# Fitting a minibinder to a bacterial four helix bundle protein

How can a small protein cover an oily patch with charges along its rim? This site on a bacterial four helix bundle protein poses that problem, mixing leucines and aromatic rings with glutamates, serine and threonine. Burying nonpolar surface is generally favorable, but burying a polar group without a partner has a cost.

Target sequence: MESKKYRHPQIFADVLVLYKQYFQAHSNLPKLFRVTIGSEILSELSSLMRLITLANFKKENSEDWKEAISCLKDIRSRVELLKSYFFVAWEMKLISHGFYADVSNRIESISKQAARWEAWIRKQLTNNKHRS

Starting binder, 70 residues: NVKEEVLKEILEILERVKEEHPNDPTKAFIEIVKELFDLLVSYHRESENPDDLEEVIQVVAKVLRYIKKQ

The predicted pose of the binder on its target:
């Protein structure tokens, strides 16, 4: 039985691992690519961590749940964009095939977690229709 | 056809940026990359068809790879 004490959501941990993994590769990019595609990747990863944190604190009422759904839609959109950024980096030969495979697998896990989280919140709203 | 549409938009970007920076190929390259990513973001926001979006991603990636080799 899992403890109810505060924990970082698993999705946050996975984004943080992805951030750390990418940050090491980022330092090896040629300068012109660090200031373009590299900057975009870091910006999206930072946005994901911020949005996940915001969504995690929106649990008090149906307005909070609606805000969390909005955050999760943004998270899922940015995850799809991030997939495209890593695909472009791989196509441009800026990251290895092995690195691309690793990050793609982690991004897919993040995508599925975000979808499950949104679905769970939507179920909570449906179950509380009479009260809200 | 989405491929033709995105290629036209890419050609417009390439032509415009080259005219804006005719003697600074490094700055032109940076601006082209930035504008191509902005284009990719716009298709991510506006596309309702995953197959069309995948075509756009492929085209943008190949253009960037070609430009990088130049």

Every structure and binding effect here is computed, with no experiment behind it. Each design is made from, and compared with, the current lead, initially the starting binder. Mutations always refer to the binder, which meets the target through its helices 2 and 3.

## F37L, L40I, A61E and K68Y

What happens when both helices change together?

The predicted effect is strongly negative, and no reliable complex emerges. In the current lead, F37 rests on the target's I37, Y85 and V88, L40 on its Y85, and K68 on its F33 and M92. A61 lies against target F87, V88 and E91, so a glutamate there might be repelled, though no mutation is tested alone.

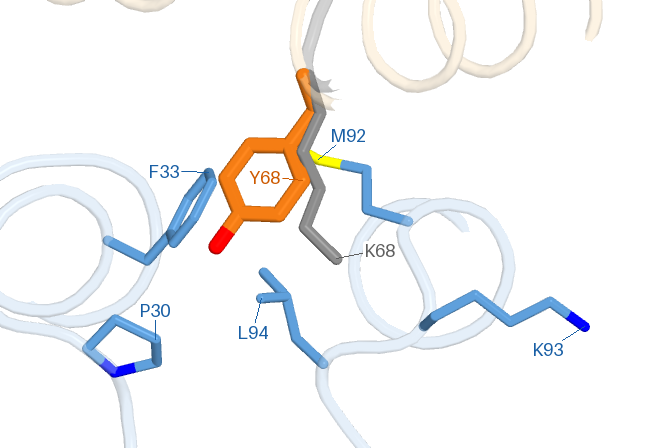
K68Y near target F33, M92 and K93, with the old side chain gray, the new one orange and target residues blue. Throughout, dashed lines are the polar contacts of just the one model drawn; only those that persist from model to model count as bonds in the text.

## V33Y, A61H and K68I

How do two rings and an isoleucine fare?

Their predicted effect is negative by a wide margin, leaving the binder's placement uncertain. V33, which touches target T36, and A61 both grow considerably, so crowding is possible. Isoleucine also cannot reproduce K68's hydrogen bond to the backbone of target M92.

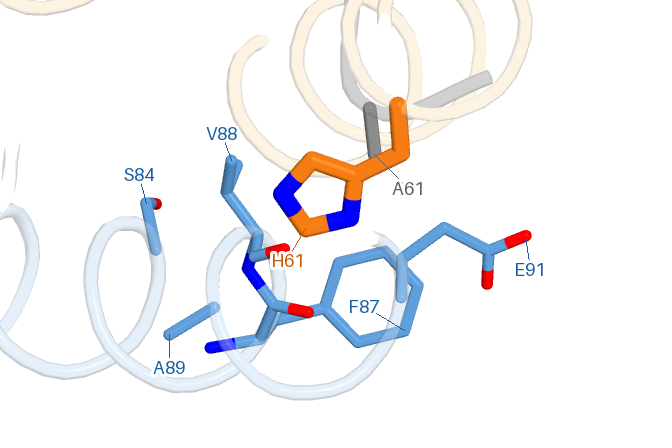
A61H near target F87, V88 and E91.

## R65K

Can lysine stand in for arginine on helix 3?

Here the predicted effect is sharply negative, with no dependable pose. R65 forms a salt bridge with target E91 while sitting near the like-charged target K93. Lysine keeps the charge with a shorter reach, but the contacts do not explain so large a loss.

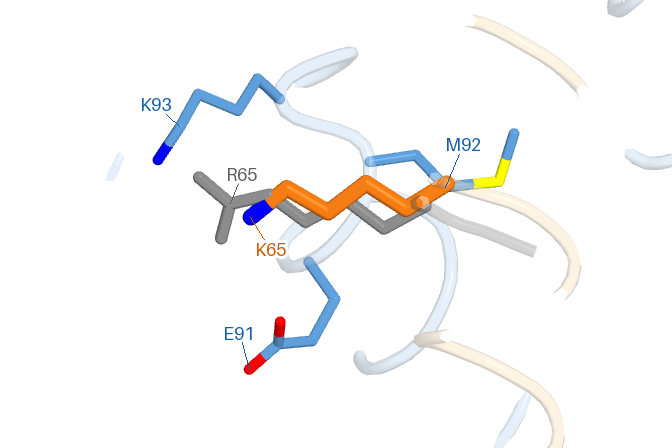
R65K beside target E91, M92 and K93.

## H44F

What if a histidine on helix 2 becomes phenylalanine?

A large negative effect is predicted, and the model cannot settle on a complex. H44 lies against target E80, L81 and S84 and hydrogen-bonds to that serine. Phenylalanine offers a ring without polar atoms, which suggests that the hydrogen bond or the exact fit matters.

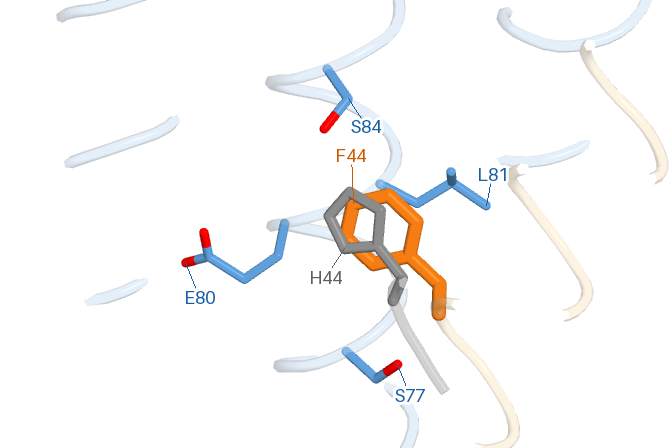
H44F beside target E80, L81 and S84.

## F29M, V33Y, L40Y and R65A

What comes of adding two tyrosines while replacing a phenylalanine and an arginine?

The predicted effect is heavily negative, with no trustworthy arrangement. F29's ring had covered target L32 and F33, the tyrosines add bulk near target T36 and Y85, and alanine cannot pair with target E91. Any of these could contribute.

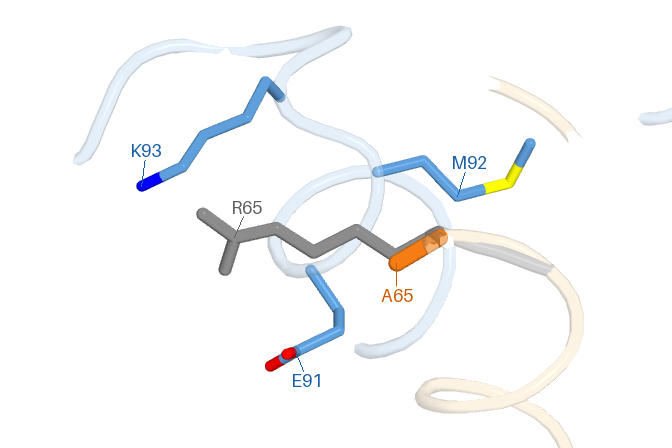
R65A near target E91, M92 and K93.

## H21F, K34R, F37L and A61V

How does the binder respond to changes in a loop and both helices?

The predicted effect is strongly positive, and this design becomes the current lead with all four mutations. L37 keeps the contacts with target I37 and Y85 but gives up V88. V61 still covers target V88 and E91 while leaving F87. R34 grazes target V35 and T36, where K34 had no lasting contact, and R65 no longer sits near target K93. Loop position 21 has no stable target contact in either form.

Shrinking one nonpolar side chain and enlarging another may improve the fit around target V88, but the credit cannot be divided.

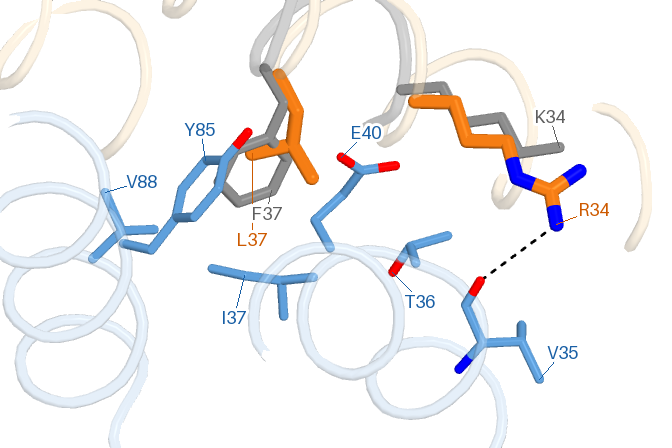
F37L and K34R with target V35, T36, I37, Y85 and V88.

## F29K, R65K and K68T

What do two new lysines and a threonine bring?

They have a positive predicted effect, and all three pass into the current lead. K29 only brushes target L32, where F29 covered L32 and F33. K65 retains the salt bridge to target E91 and gains contact with M92, though arginine's hydrogen bond to the E91 backbone goes. T68 touches target F33 but gives up M92. Meanwhile, binder V33 and R34 settle against target L32 and T36, respectively.

R65K was costly alone in the starting binder, so its effect evidently depends on the surrounding sequence.

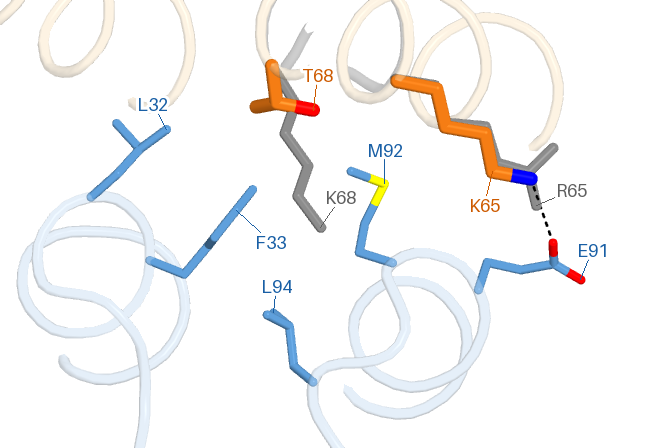
R65K and K68T with target F33, E91 and M92.

## K29E

What does reversing the charge at position 29 do?

The predicted effect is positive, and E29 joins the current lead. It rests against target L32, which lysine hardly reached, and binder R34 gains a hydrogen bond to the backbone of target V35. No salt bridge to the target appears, so the benefit may come from a subtle reseating of helix 2.

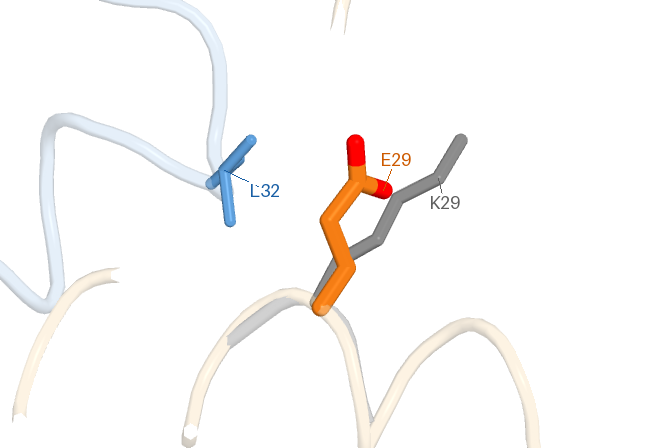
K29E beside target L32.

## L37F, L40Q, L64Y and K65G

What follows from replacing three leucines and a lysine?

A steeply negative effect is predicted, without a credible pose. L37 and L40 had shared target Y85, and L64 had rested on target M92. The design alters all of that packing, while glycine removes the salt bridge to target E91 and tends to weaken helices.

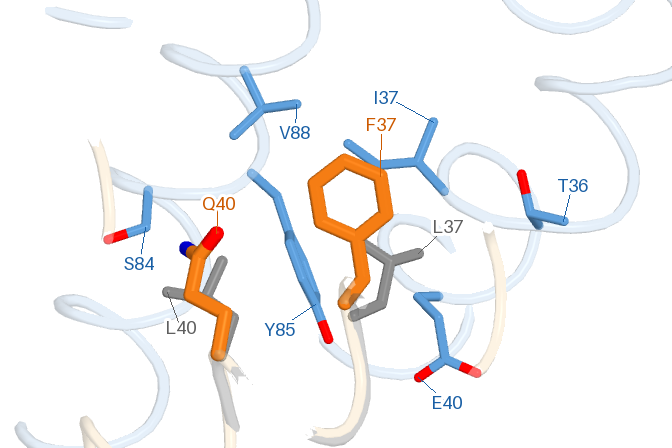
L37F and L40Q near target T36, I37, Y85 and V88.

## K65N

How does a neutral amide compare with lysine on helix 3?

Its predicted effect is negative, so K65 stays. N65 still touches target M92, but the salt bridge with target E91 disappears, as does binder L40's contact with target Y85. In this background, a long, positive side chain seems to suit the glutamate better.

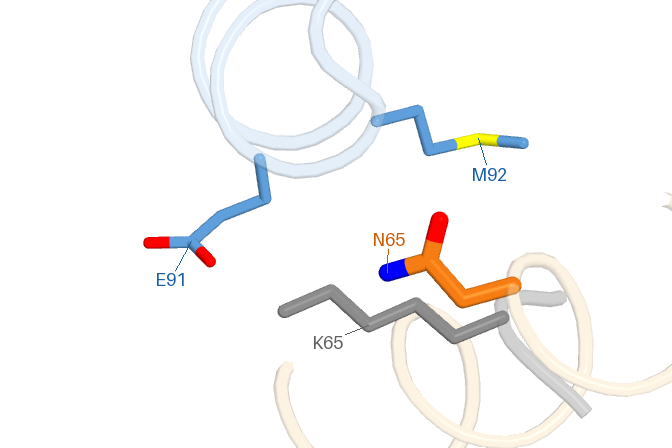
K65N beside target E91 and M92.

## E29K, I30V, R34K and H44E

What is the result of four mutations along helix 2?

The predicted effect is very negative, and the complex is left undefined. E29K undoes an earlier gain, I30V shortens a side chain touching target L32 and V35, and R34K replaces the arginine bonded to the V35 backbone. H44E may add repulsion near target E80.

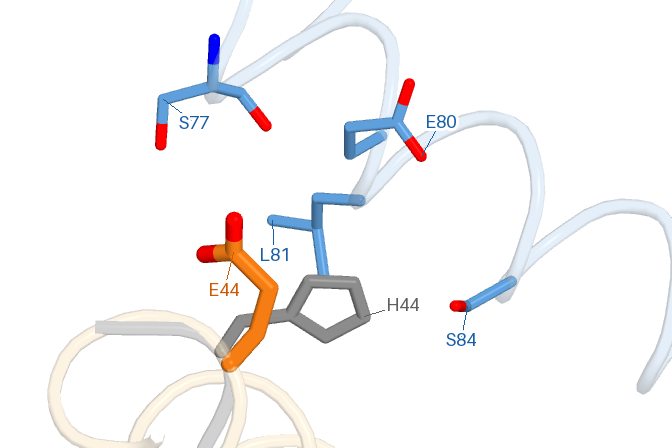
H44E near target E80, L81 and S84.

## H44F, V61I, K65N and T68F

How do H44F and K65N behave alongside larger residues at 61 and 68?

Together their predicted effect is strongly negative, with no convincing pose. Those two mutations, each unfavorable alone, remove the polar links to target S84 and E91. That obscures the effect of extra bulk near target V88 and F33.

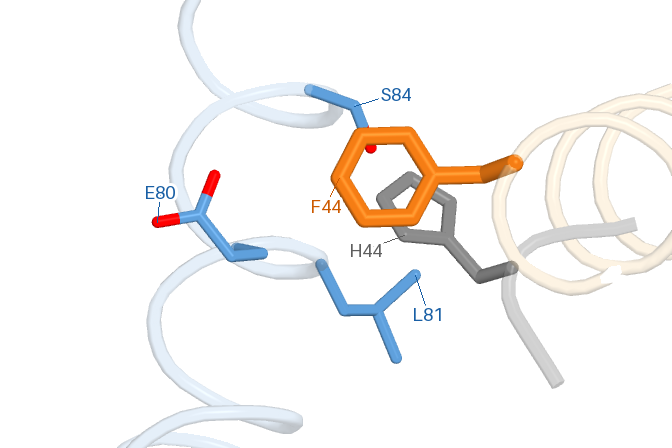
H44F beside target E80, L81 and S84.

## L40V, I57Q and V61D

What if one nonpolar side chain shrinks and two turn polar?

The predicted effect is again far into the negative, and placement is unreliable. L40 had touched target Y85, I57 target F87, and V61 target V88 and E91. Polar replacements plausibly suit this oily surface poorly, and aspartate could also repel E91.

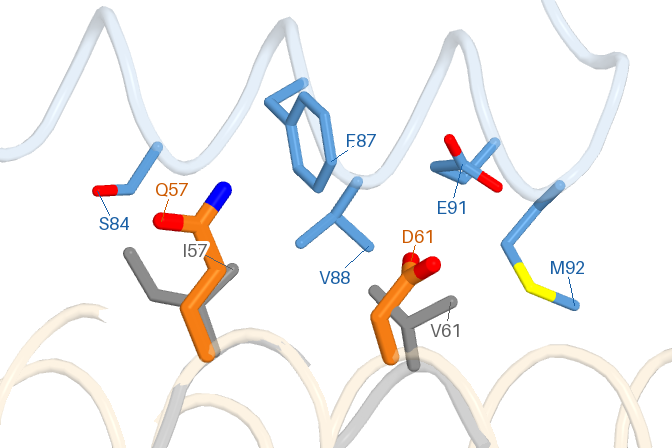
V61D and I57Q near target F87, V88 and E91.

## H44L, K65F and T68L

How does the interface take three nonpolar replacements?

The model predicts a large negative effect and finds no firm pose. The new side chains cannot supply H44's hydrogen bond to target S84 or K65's salt bridge to target E91, and leucine adds bulk where T68 met target F33. Extra oily surface apparently does not compensate.

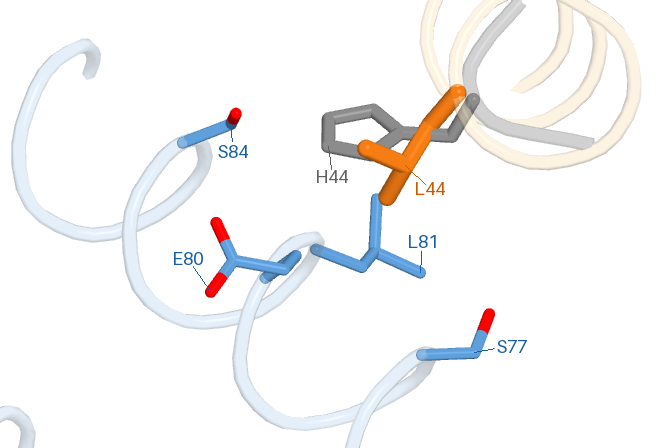
H44L near target E80, L81 and S84.

## L37Q, H44R and L64M

What do glutamine, arginine and methionine do at these positions?

Their predicted effect is severely negative, with no well-defined complex. Glutamine puts an amide where L37 lay among target T36, I37 and Y85, and methionine alters the packing on target M92. Arginine might in principle pair with target E80, but it is much longer than H44.

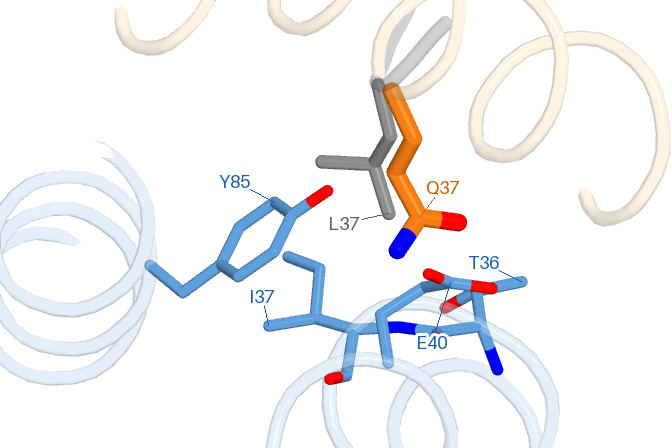
L37Q beside target T36, I37 and Y85.

## R34F, K65L and T68G

What happens when three polar side chains are replaced?

The predicted effect is strongly negative, and the binder is modelled in a different position. F34 now meets target M49, R50 and T53, L65 touches target L16, and G68 forms a backbone hydrogen bond with target H8. Losing R34's bond to target V35, K65's bridge to E91 and T68's contact with F33 may leave too little to favor the original site.

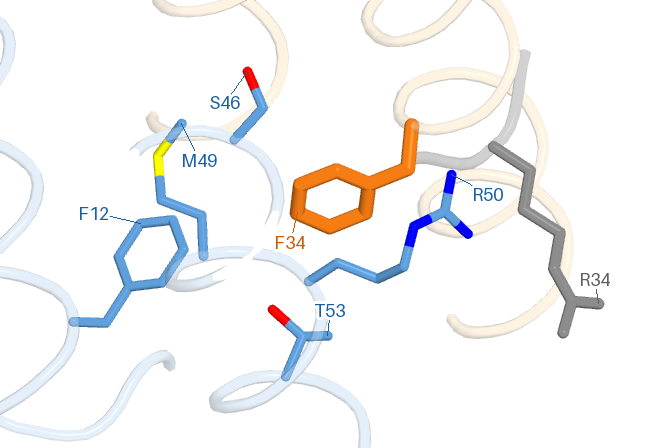
R34F with target M49, R50 and T53.

## E29R, I30G and L64K

Where do two positive charges and a glycine take the binder?

The predicted effect is deeply negative, and no clear pose results. Arginine reverses the charge beside target L32, glycine removes the side chain that covered target L32 and V35, and lysine puts a charge where L64 rested on target M92. Lost nonpolar packing on both helices is a plausible cause.

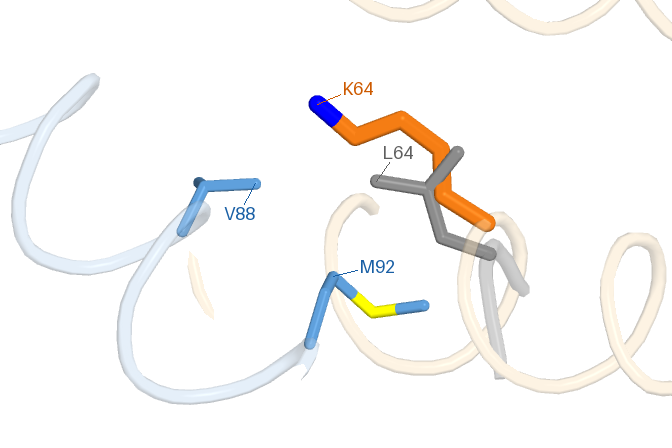
L64K near target V88 and M92.

## L37N

Can asparagine take leucine's place on helix 2?

The predicted effect is negative, and L37 stays. N37 touches and hydrogen-bonds to target Y85 but loses target T36 and I37. Binder V33 picks up target I37, while R34 loses its bond to the target V35 backbone. The new hydrogen bond seems not to repay the lost packing.

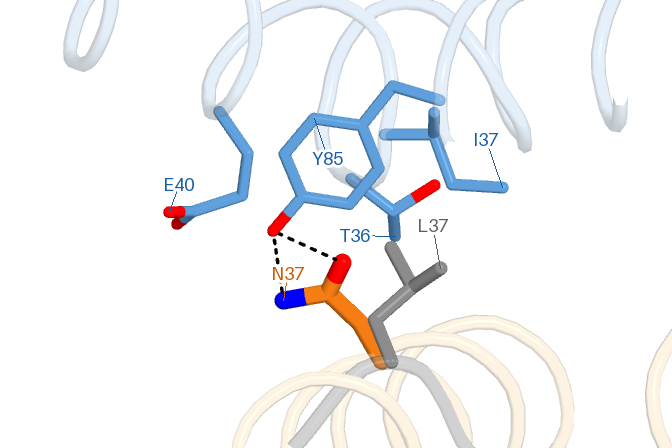
L37N beside target T36, I37 and Y85.

## The final design

The best design overall is the one reached with K29E. Relative to the start, it carries H21F, F29E, K34R, F37L, A61V, R65K and K68T. Their combined predicted effect is strongly positive, and the interface is modelled with confidence.

Final binder: NVKEEVLKEILEILERVKEEFPNDPTKAEIEIVRELLDLLVSYHRESENPDDLEEVIQVVVKVLKYITKQ

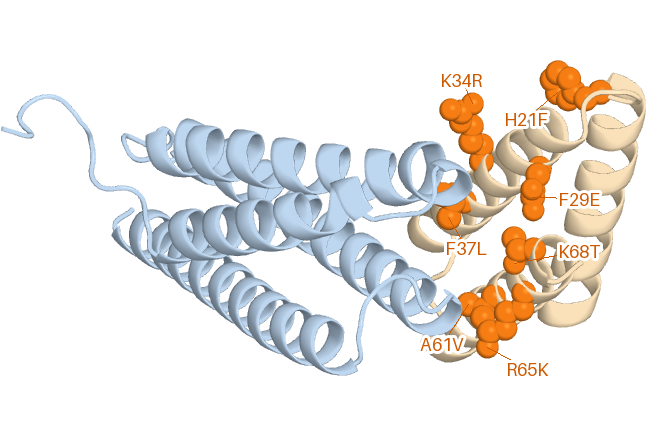
The whole final complex, with the target pale blue, the binder pale orange and the side chains that differ from the start as orange spheres.

## What does this target want from a binder?

The predictions favor a center of medium-sized nonpolar side chains. On binder helix 2, I30 and V33 cover target L32, L37 lies among target T36, I37 and Y85, L40 shares Y85, and V41 meets target L81. On helix 3, I57, V61 and L64 cover target F87, V88 and M92, respectively.

Around that center, they favor polar residues with specific partners: H44 for target S84, R34 for the target V35 backbone, and K65 for target E91. Glutamate is preferred to lysine at binder position 29, and a small threonine at 68 is accommodated beside target F33.

They argue against replacing H44, removing the positive charge at 65, or trading L37's packing for a hydrogen bond. Designs that put large rings or charged groups into the center also fare poorly, though those mutations always come with others. Even a conservative swap such as R65K needs checking in the sequence where it will be used.